The target is the ribonuclease P protein component from Francisella tularensis.

Target sequence: NILDKSEIQQAFDSVENKLRTLHFTFLLAKRNIKDPGLCVILTKKYIKKATKRNLCRRIIKESFLLHKDLLDHKSLIVLSKKT

Starting nanobody binder, numbered sequentially along the chain: QVQLVESGGGLVQAGGSLRLSCAASRRDIDGYTMAWFRQAPGKEREFVAKIILIIDIPTYGDSVKGRFTISRDNAEYLVYLQMDSLKPEDTAVYYCAASTDYTRLRKAEAYEYWGQGTQVTVSS

Predicted complex (target, then binder):
Amino acid sequence: NILDKSEIQQAFDSVENKLRTLHFTFLLAKRNIKDPGLCVILTKKYIKKATKRNLCRRIIKESFLLHKDLLDHKSLIVLSKKT
Amino acid sequence: QVQLVESGGGLVQAGGSLRLSCAASRRDIDGYTMAWFRQAPGKEREFVAKIILIIDIPTYGDSVKGRFTISRDNAEYLVYLQMDSLKPEDTAVYYCAASTDYTRLRKAEAYEYWGQGTQVTVSS
């Protein structure tokens, strides 16, 4: 499930874990309902081509959906980052 | 490796307004969370407001919600704290802070970079 604005705000207030990779920061936040949430923020500043941003969004969403059972009560936030 | 400089503090009567500014020494601040904390004499630093710049989402401490607004000037690398309906209880040194860590962002310990502080005094 894609988080709305209020859910994004709440998720950033309850981040429990962080993983930084070369291109992305992944944040795992507590969520009060079982159905997991997803927020993907890819900026033009760090990933310049729109086609690459769209590809990344698709891959991230597909992976999230495939592994939802591992994310009960969690929100996953994916941020582009400066390499 | 960002330097932060606050300005805009001063003396104001209760019910009045002030706007604080925080100037960052770097252009590339979108990866930061910027925050304001305040410290009254004899008290620990208190969270006032933060803005997560990559998503442009503000969050406020309960004591200032509805009265204070944190915002950003994209062209100037400035973060503002607009303080309306000021009360004597708002009297404190206000600090601008920055973090690249997205955990525990209401806690002062999460912030790596701090300004020198600017005094705000609200008289009765």

The structures and binding effects described here may be plausible, but all are computed and none is measured.

## Round 1

What does changing the binder's CDR3 threonine 100 to asparagine do?

Result: Predicted binding is unchanged, and the starting design stays. Both residues make a backbone hydrogen bond with target Arg20. A contact made through the main chain probably depends little on which small polar side chain is present.

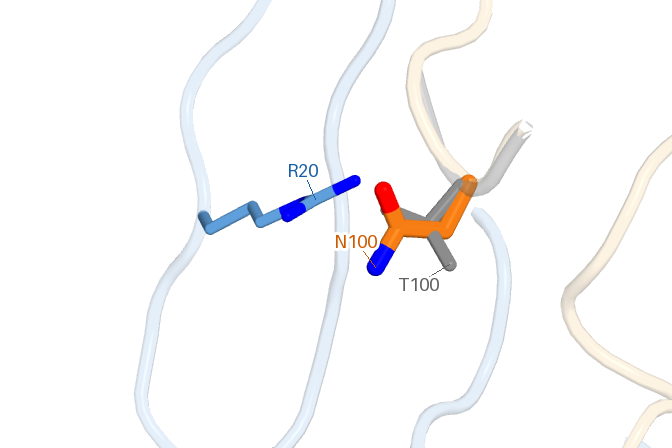
Threonine 100 to asparagine beside target Arg20, with the old side chain gray, the new one orange and target residues blue. These views use one predicted model apiece and draw its polar contacts as dashes; the text counts only contacts that most of the models share.

## Round 2

How does the binder respond to changing isoleucine 55 to asparagine in CDR2?

Result: Predicted affinity rises, and Asn55 is carried forward. Ile55 lay against target Phe12 and Ile41. Asn55 keeps only the Ile41 contact, while the binder's Ile57 now reaches Phe12. That rearrangement may help, but the contacts do not clearly explain why a polar residue does better beside these hydrophobic groups.

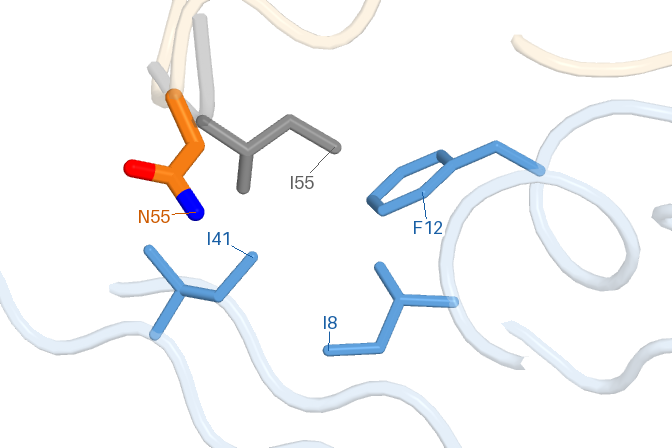
Isoleucine 55 to asparagine, with target Ile8, Phe12 and Ile41.

## Round 3

What follows from changing the binder's CDR3 arginine 104 to glycine?

Result: The substitution is predicted to be neutral and is not kept. Arg104 only grazed target Val15, and glycine makes no lasting contact, so there seems to be little to lose. Packing against Val15 passes from the binder's Thr103 to its Tyr102.

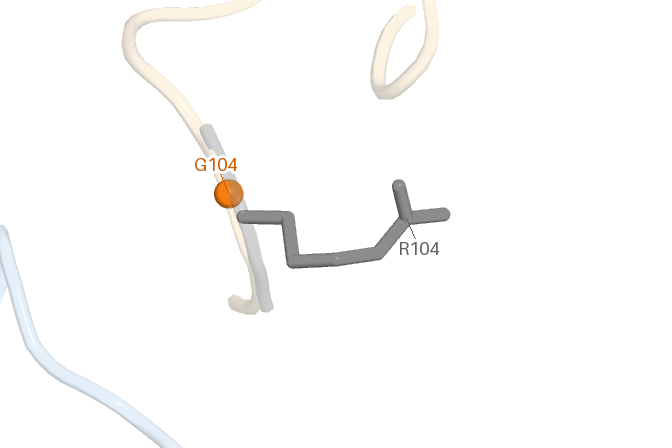
Arginine 104 to glycine, with no target residue near enough to be drawn.

## Round 4

What happens when the binder combines aspartate 30 to tryptophan in CDR1 with isoleucine 57 to valine in CDR2?

Result: The pair is expected to reduce affinity sharply and is dropped. Trp30 gives up a salt bridge with target Lys45 to lie against Ile41, Thr43 and Tyr46. The shorter Val57 retains target Gln9 but loses Phe12. The binder's Ile54 and Asn55 also lose their contacts with Thr43 and Ile41, respectively, perhaps crowded out by the large ring. Neither substitution can be blamed alone.

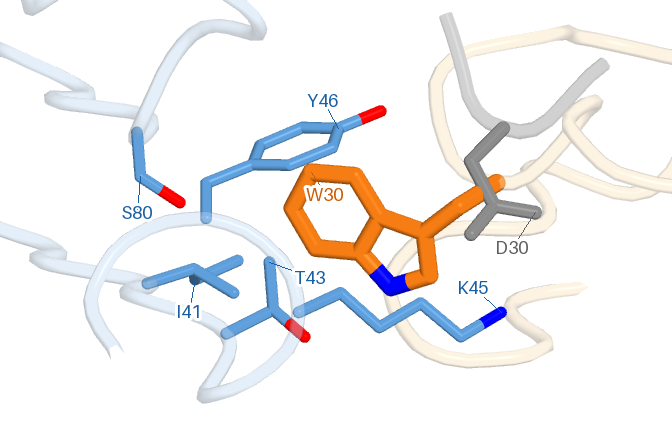
Aspartate 30 to tryptophan, with target Ile41, Thr43, Lys45, Tyr46 and Ser80.

## Round 5

What is the effect of changing the binder's CDR3 threonine 103 to isoleucine?

Result: Predicted binding is improved, and Ile103 joins the best design so far. Threonine rested on target Val15 alone, whereas isoleucine also reaches Glu16 and Asn17 at the start of a strand. It keeps threonine's branched shape but offers more nonpolar surface, which probably suits Val15 and the carbon atoms of its neighbors.

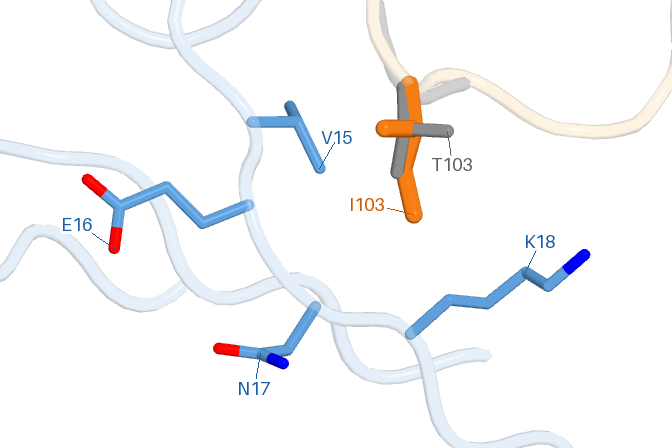
Threonine 103 to isoleucine, with target Val15, Glu16, Asn17 and Lys18.

## Round 6

How does the binder fare on changing isoleucine 103 to phenylalanine?

Result: This variant is predicted to bind more weakly, so Ile103 stays. Both side chains touch target Val15, Glu16 and Asn17, leaving no lost partner to explain the difference. A broad, rigid ring may simply fit this surface less well than a compact branched chain.

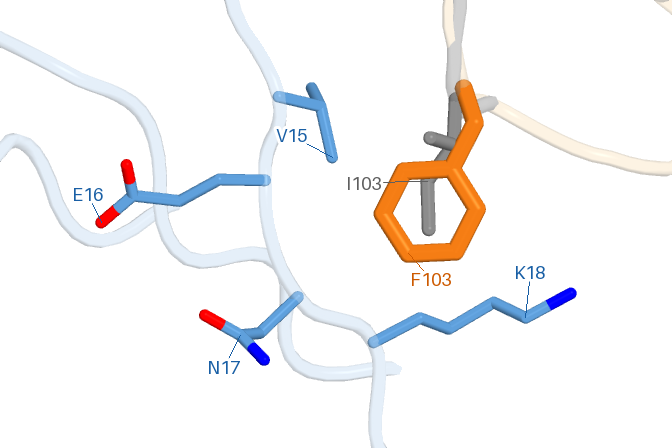
Isoleucine 103 to phenylalanine, with target Val15, Glu16, Asn17 and Lys18.

## Round 7

What comes of pairing lysine 50 to arginine with isoleucine 57 to leucine in the binder's CDR2?

Result: Together they are expected to enhance affinity, and both are carried forward. The partners on the target helix stay the same: Arg50 forms a salt bridge with Asp13, and Leu57 lies against Ile8, Gln9 and Phe12. Arginine can offer a carboxylate two hydrogen bonds, and leucine's different branching may fit the helix better. Either or both could account for the gain.

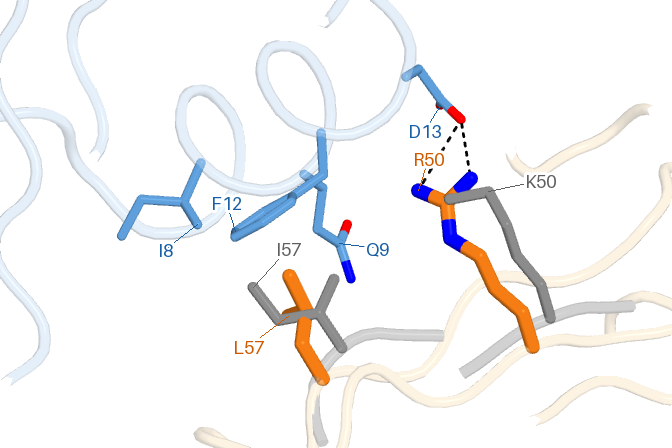
Isoleucine 57 to leucine and lysine 50 to arginine, with target Ile8, Gln9, Phe12 and Asp13.

## Round 8

What does changing the binder's CDR3 aspartate 101 to asparagine do?

Result: Predicted affinity holds steady, and Asp101 is retained. The salt bridge with target Lys18 dwindles to a glancing contact, and the binder's Arg72 comes near the like-charged target Lys45. The Lys18 bridge appears dispensable when the replacement is polar and similar in size.

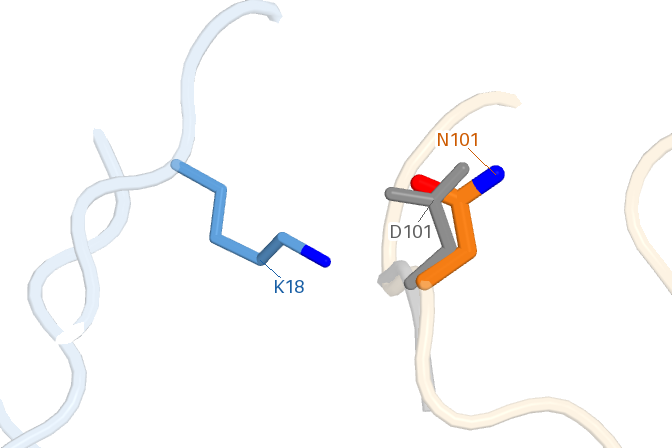
Aspartate 101 to asparagine, with target Lys18.

## Round 9

How does changing the binder's CDR2 isoleucine 52 to valine turn out?

Result: Predicted binding is essentially unchanged, so Ile52 stays. Valine is one carbon smaller but branches at the same point, and it still presses against target Phe12. The extra carbon seems to add little.

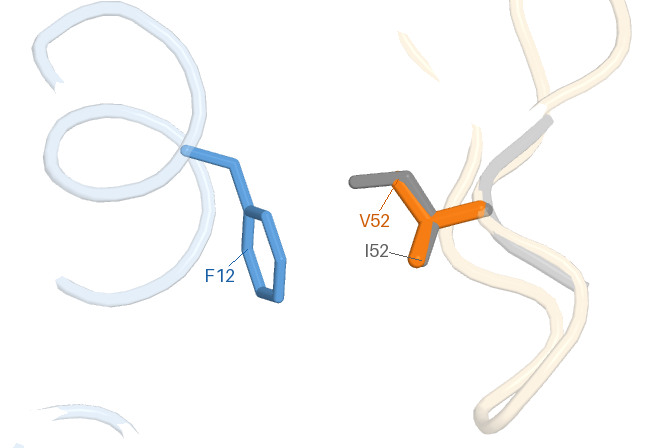
Isoleucine 52 to valine, with target Phe12.

## Round 10

What happens on changing the binder's isoleucine 52 to methionine?

Result: Predicted affinity falls steeply, and the substitution is discarded. Met52 still touches target Phe12, but the binder's Leu57 loses that ring and picks up target Lys5, while the binder's Asp30 gains packing against target Lys45. The longer, unbranched chain may disturb how CDR2 fits around Phe12.

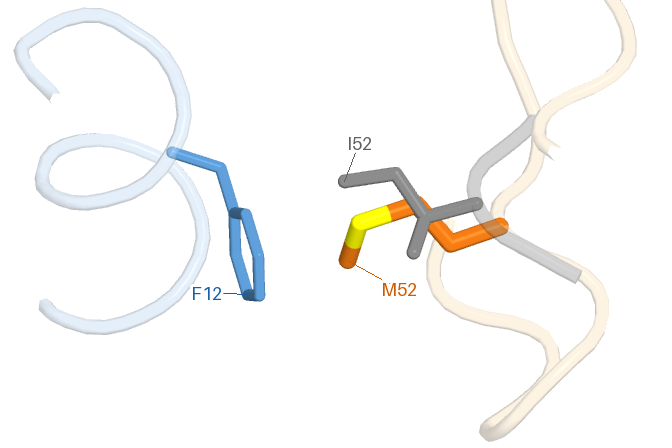
Isoleucine 52 to methionine, with target Phe12.

## Round 11

What is the effect of changing the binder's aspartate 101 to tryptophan?

Result: It is predicted to be strongly deleterious, and Asp101 stays. Tryptophan only brushes target Lys18, although the binder's Thr100 gains a backbone hydrogen bond to that residue. Asparagine lost the same salt bridge at no clear cost, so the likelier problem is a bulky ring at a polar site.

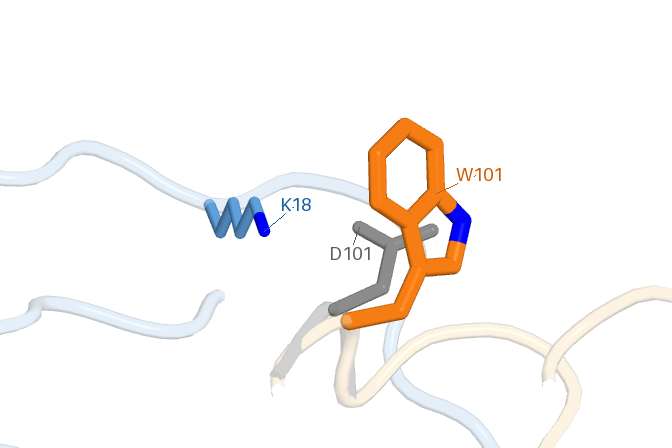
Aspartate 101 to tryptophan, with target Lys18.

## Round 12

How does the binder respond to changing isoleucine 52 to glycine?

Result: The variant is predicted to bind far more weakly and is set aside. It has no reliable modelled position on the target, so its contacts cannot be read. Glycine removes the side chain that met target Phe12 and may also loosen the loop. Together with valine and methionine, it suggests a need for a compact, branched hydrophobic group here.

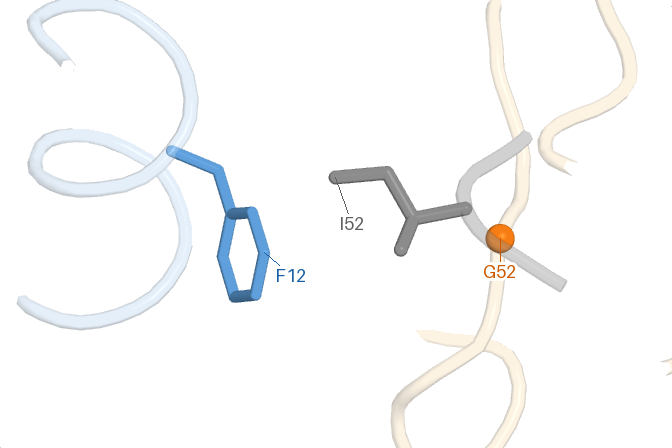
Isoleucine 52 to glycine, with target Phe12.

## Round 13

What follows from changing the binder's CDR3 arginine 106 to phenylalanine?

Result: The substitution is predicted to be neutral and is not adopted. Arg106 both leaned on target Asp13 and formed a salt bridge with it, while phenylalanine keeps only the packing. The backbone hydrogen bond between the binder's Pro58 and target Gln9 also goes. The binder's Arg50 still pairs with Asp13, which may make a second positive charge unnecessary.

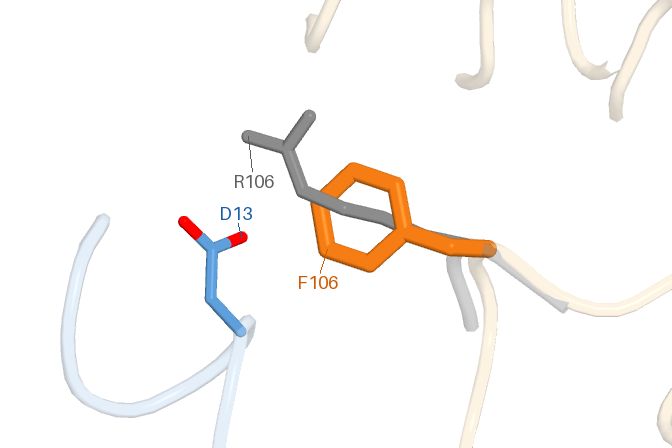
Arginine 106 to phenylalanine, with target Asp13.

## Round 14

What happens when the binder combines arginine 50 to serine in CDR2 with tyrosine 102 to asparagine in CDR3?

Result: Predicted binding is greatly reduced, and neither substitution is kept. Arg50 paired with target Asp13, and Tyr102 covered target Phe12, Leu27 and Leu79. The variant cannot be placed on the target with confidence. Short polar side chains probably replace neither the charge pair nor the hydrophobic cover, though their shares of the loss cannot be separated.

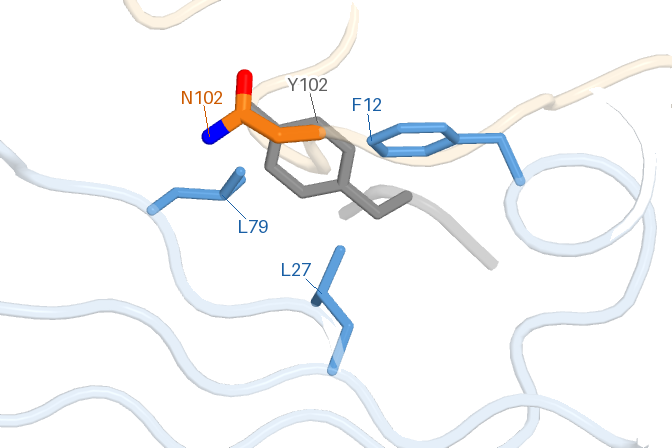
Tyrosine 102 to asparagine, with the variant laid onto the earlier design's pose beside target Phe12, Leu27 and Leu79.

## Round 15

How does changing the binder's tyrosine 102 to isoleucine turn out?

Result: This is expected to reduce affinity substantially, so Tyr102 stays. Tyrosine spanned target Phe12 on the helix and Leu27 and Leu79 on the strands, but isoleucine reaches only Leu27. The binder's Asp30 gains packing against target Lys45, apparently without compensating. Hydrophobicity alone seems insufficient where an aromatic ring can bridge the whole patch.

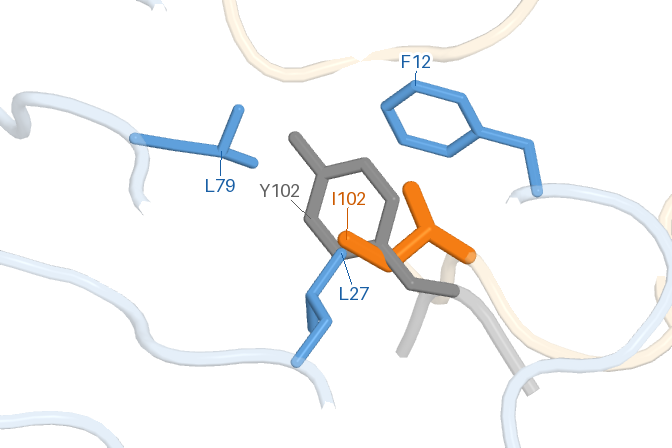
Tyrosine 102 to isoleucine, with target Phe12, Leu27 and Leu79.

## Round 16

What does changing the binder's arginine 50 to valine do?

Result: Predicted affinity falls, and Arg50 is retained. Short, uncharged valine loses the salt bridge with target Asp13 and finds no steady partner. This suggests that a long, positively charged side chain matters more at binder position 50 than at 106.

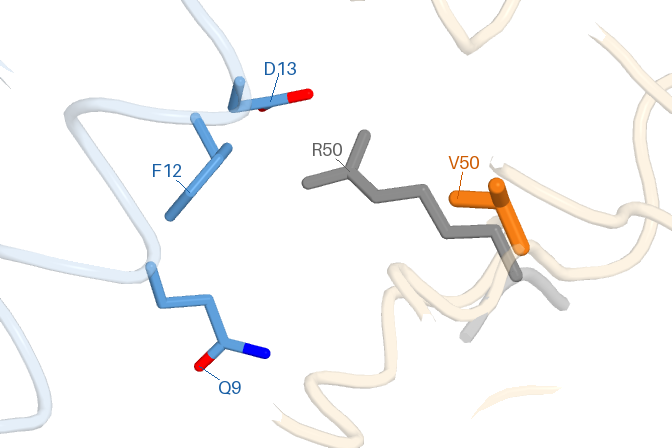
Arginine 50 to valine, with target Gln9, Phe12 and Asp13.

## Round 17

How does the binder fare on changing leucine 57 to arginine?

Result: The variant is predicted to bind much more weakly, so Leu57 stays. Arginine keeps target Ile8 and hydrogen-bonds to the backbone of Lys5, but gives up Gln9 and Phe12. The binder's Pro58 loses its hydrogen bond to Gln9, and its Asp30 and Arg72 both close in on target Lys45, the latter bringing like charges together. One new hydrogen bond probably cannot replace leucine's nonpolar fit along the helix.

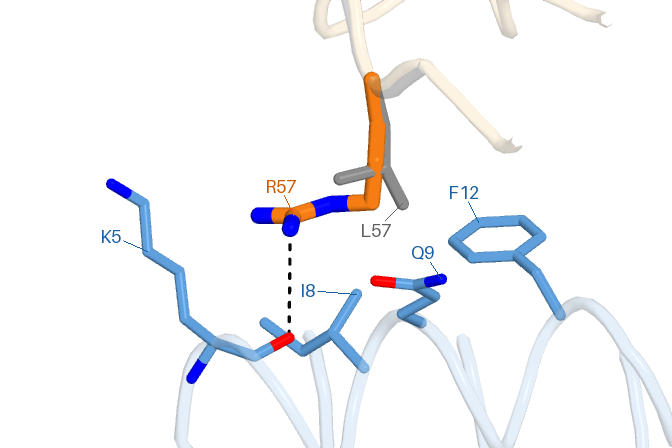
Leucine 57 to arginine, with target Lys5, Ile8, Gln9 and Phe12.

## Round 18

What is the effect of changing the binder's CDR2 threonine 59 to asparagine?

Result: Predicted binding is about the same, and Thr59 stays. Threonine skimmed target Asp13, and asparagine skims both Asp13 and Gln9. Elsewhere in the binder, Arg50 gains a hydrogen bond to target Gln9 and Asp28 meets target Tyr46, while Arg106 loses its salt bridge with Asp13. These shifts may offset one another.

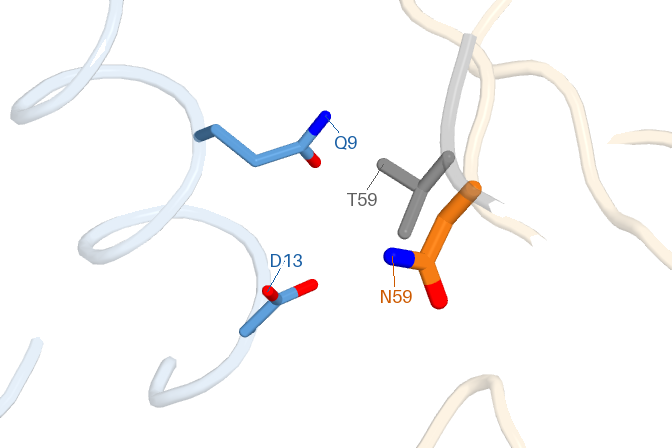
Threonine 59 to asparagine, with target Gln9 and Asp13.

## Round 19

What comes of changing the binder's asparagine 55 to isoleucine, the starting residue?

Result: Predicted affinity shows no clear change, and Asn55 stays. Isoleucine touches target Phe12 as well as Ile41, but the binder's Ile54 loses its contact with Ile41. Asparagine's advantage in round 2 does not reappear, so it may depend on surrounding binder residues that have since changed.

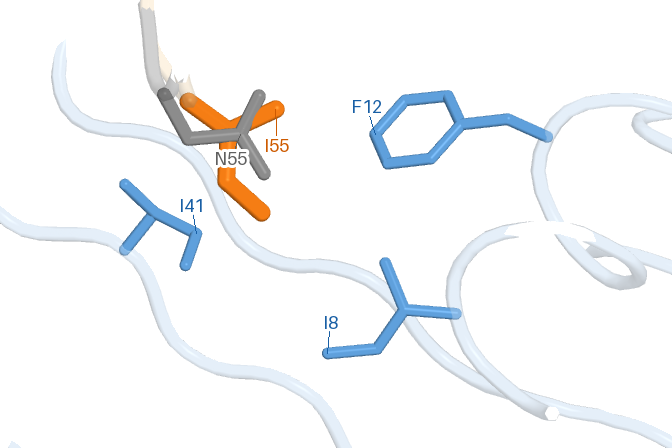
Asparagine 55 to isoleucine, with target Ile8, Phe12 and Ile41.

## The best design

The best design overall comes from round 7. It carries lysine 50 to arginine, isoleucine 55 to asparagine, isoleucine 57 to leucine and threonine 103 to isoleucine. It is predicted to bind far more tightly than the starting nanobody, and its interface is modelled with confidence.

Final sequence: QVQLVESGGGLVQAGGSLRLSCAASRRDIDGYTMAWFRQAPGKEREFVARIILINDLPTYGDSVKGRFTISRDNAEYLVYLQMDSLKPEDTAVYYCAASTDYIRLRKAEAYEYWGQGTQVTVSS

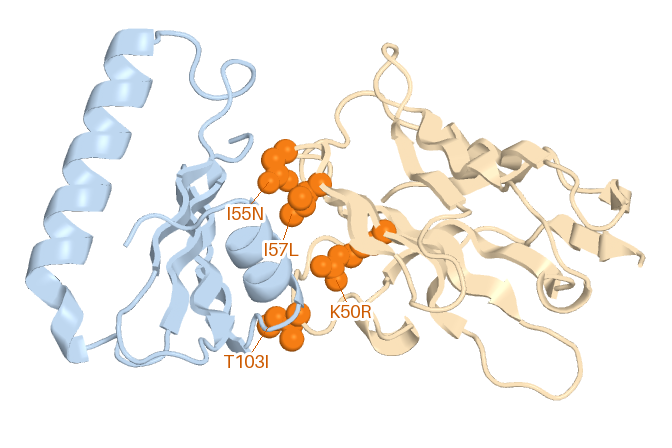
The whole final complex, with the target pale blue, the binder pale orange and side chains that differ from the start as orange spheres.

## What this target wants from a binder

The predictions favor close nonpolar packing around target Phe12. On the binder, that means an aromatic tyrosine at 102 reaching across to target Leu27 and Leu79, isoleucine or valine at 52, and an aliphatic residue such as leucine at 57 along the target helix. They also favor isoleucine at binder position 103, against target Val15, and a long, positive side chain at 50 to pair with target Asp13.

In the final model, the binder's Ile54 adds packing on target Ile41, Thr43 and Leu79, and its Asp28 and Asp30 pair with target Lys82 and Lys45, though none of these is tested alone. Binder positions 55, 59, 100, 104 and 106 tolerate the alternatives tried in the designs where they prove neutral, and 101 accepts aspartate or asparagine.

The predictions disfavor shrinking the binder's Tyr102, removing the charge at 50, and placing glycine or methionine at 52, arginine at 57, tryptophan at 101 or phenylalanine at 103. Tryptophan at 30 combined with valine at 57 is also unfavorable. Across these rounds, a side chain that fits its patch appears to matter more than one that is simply larger or more hydrophobic.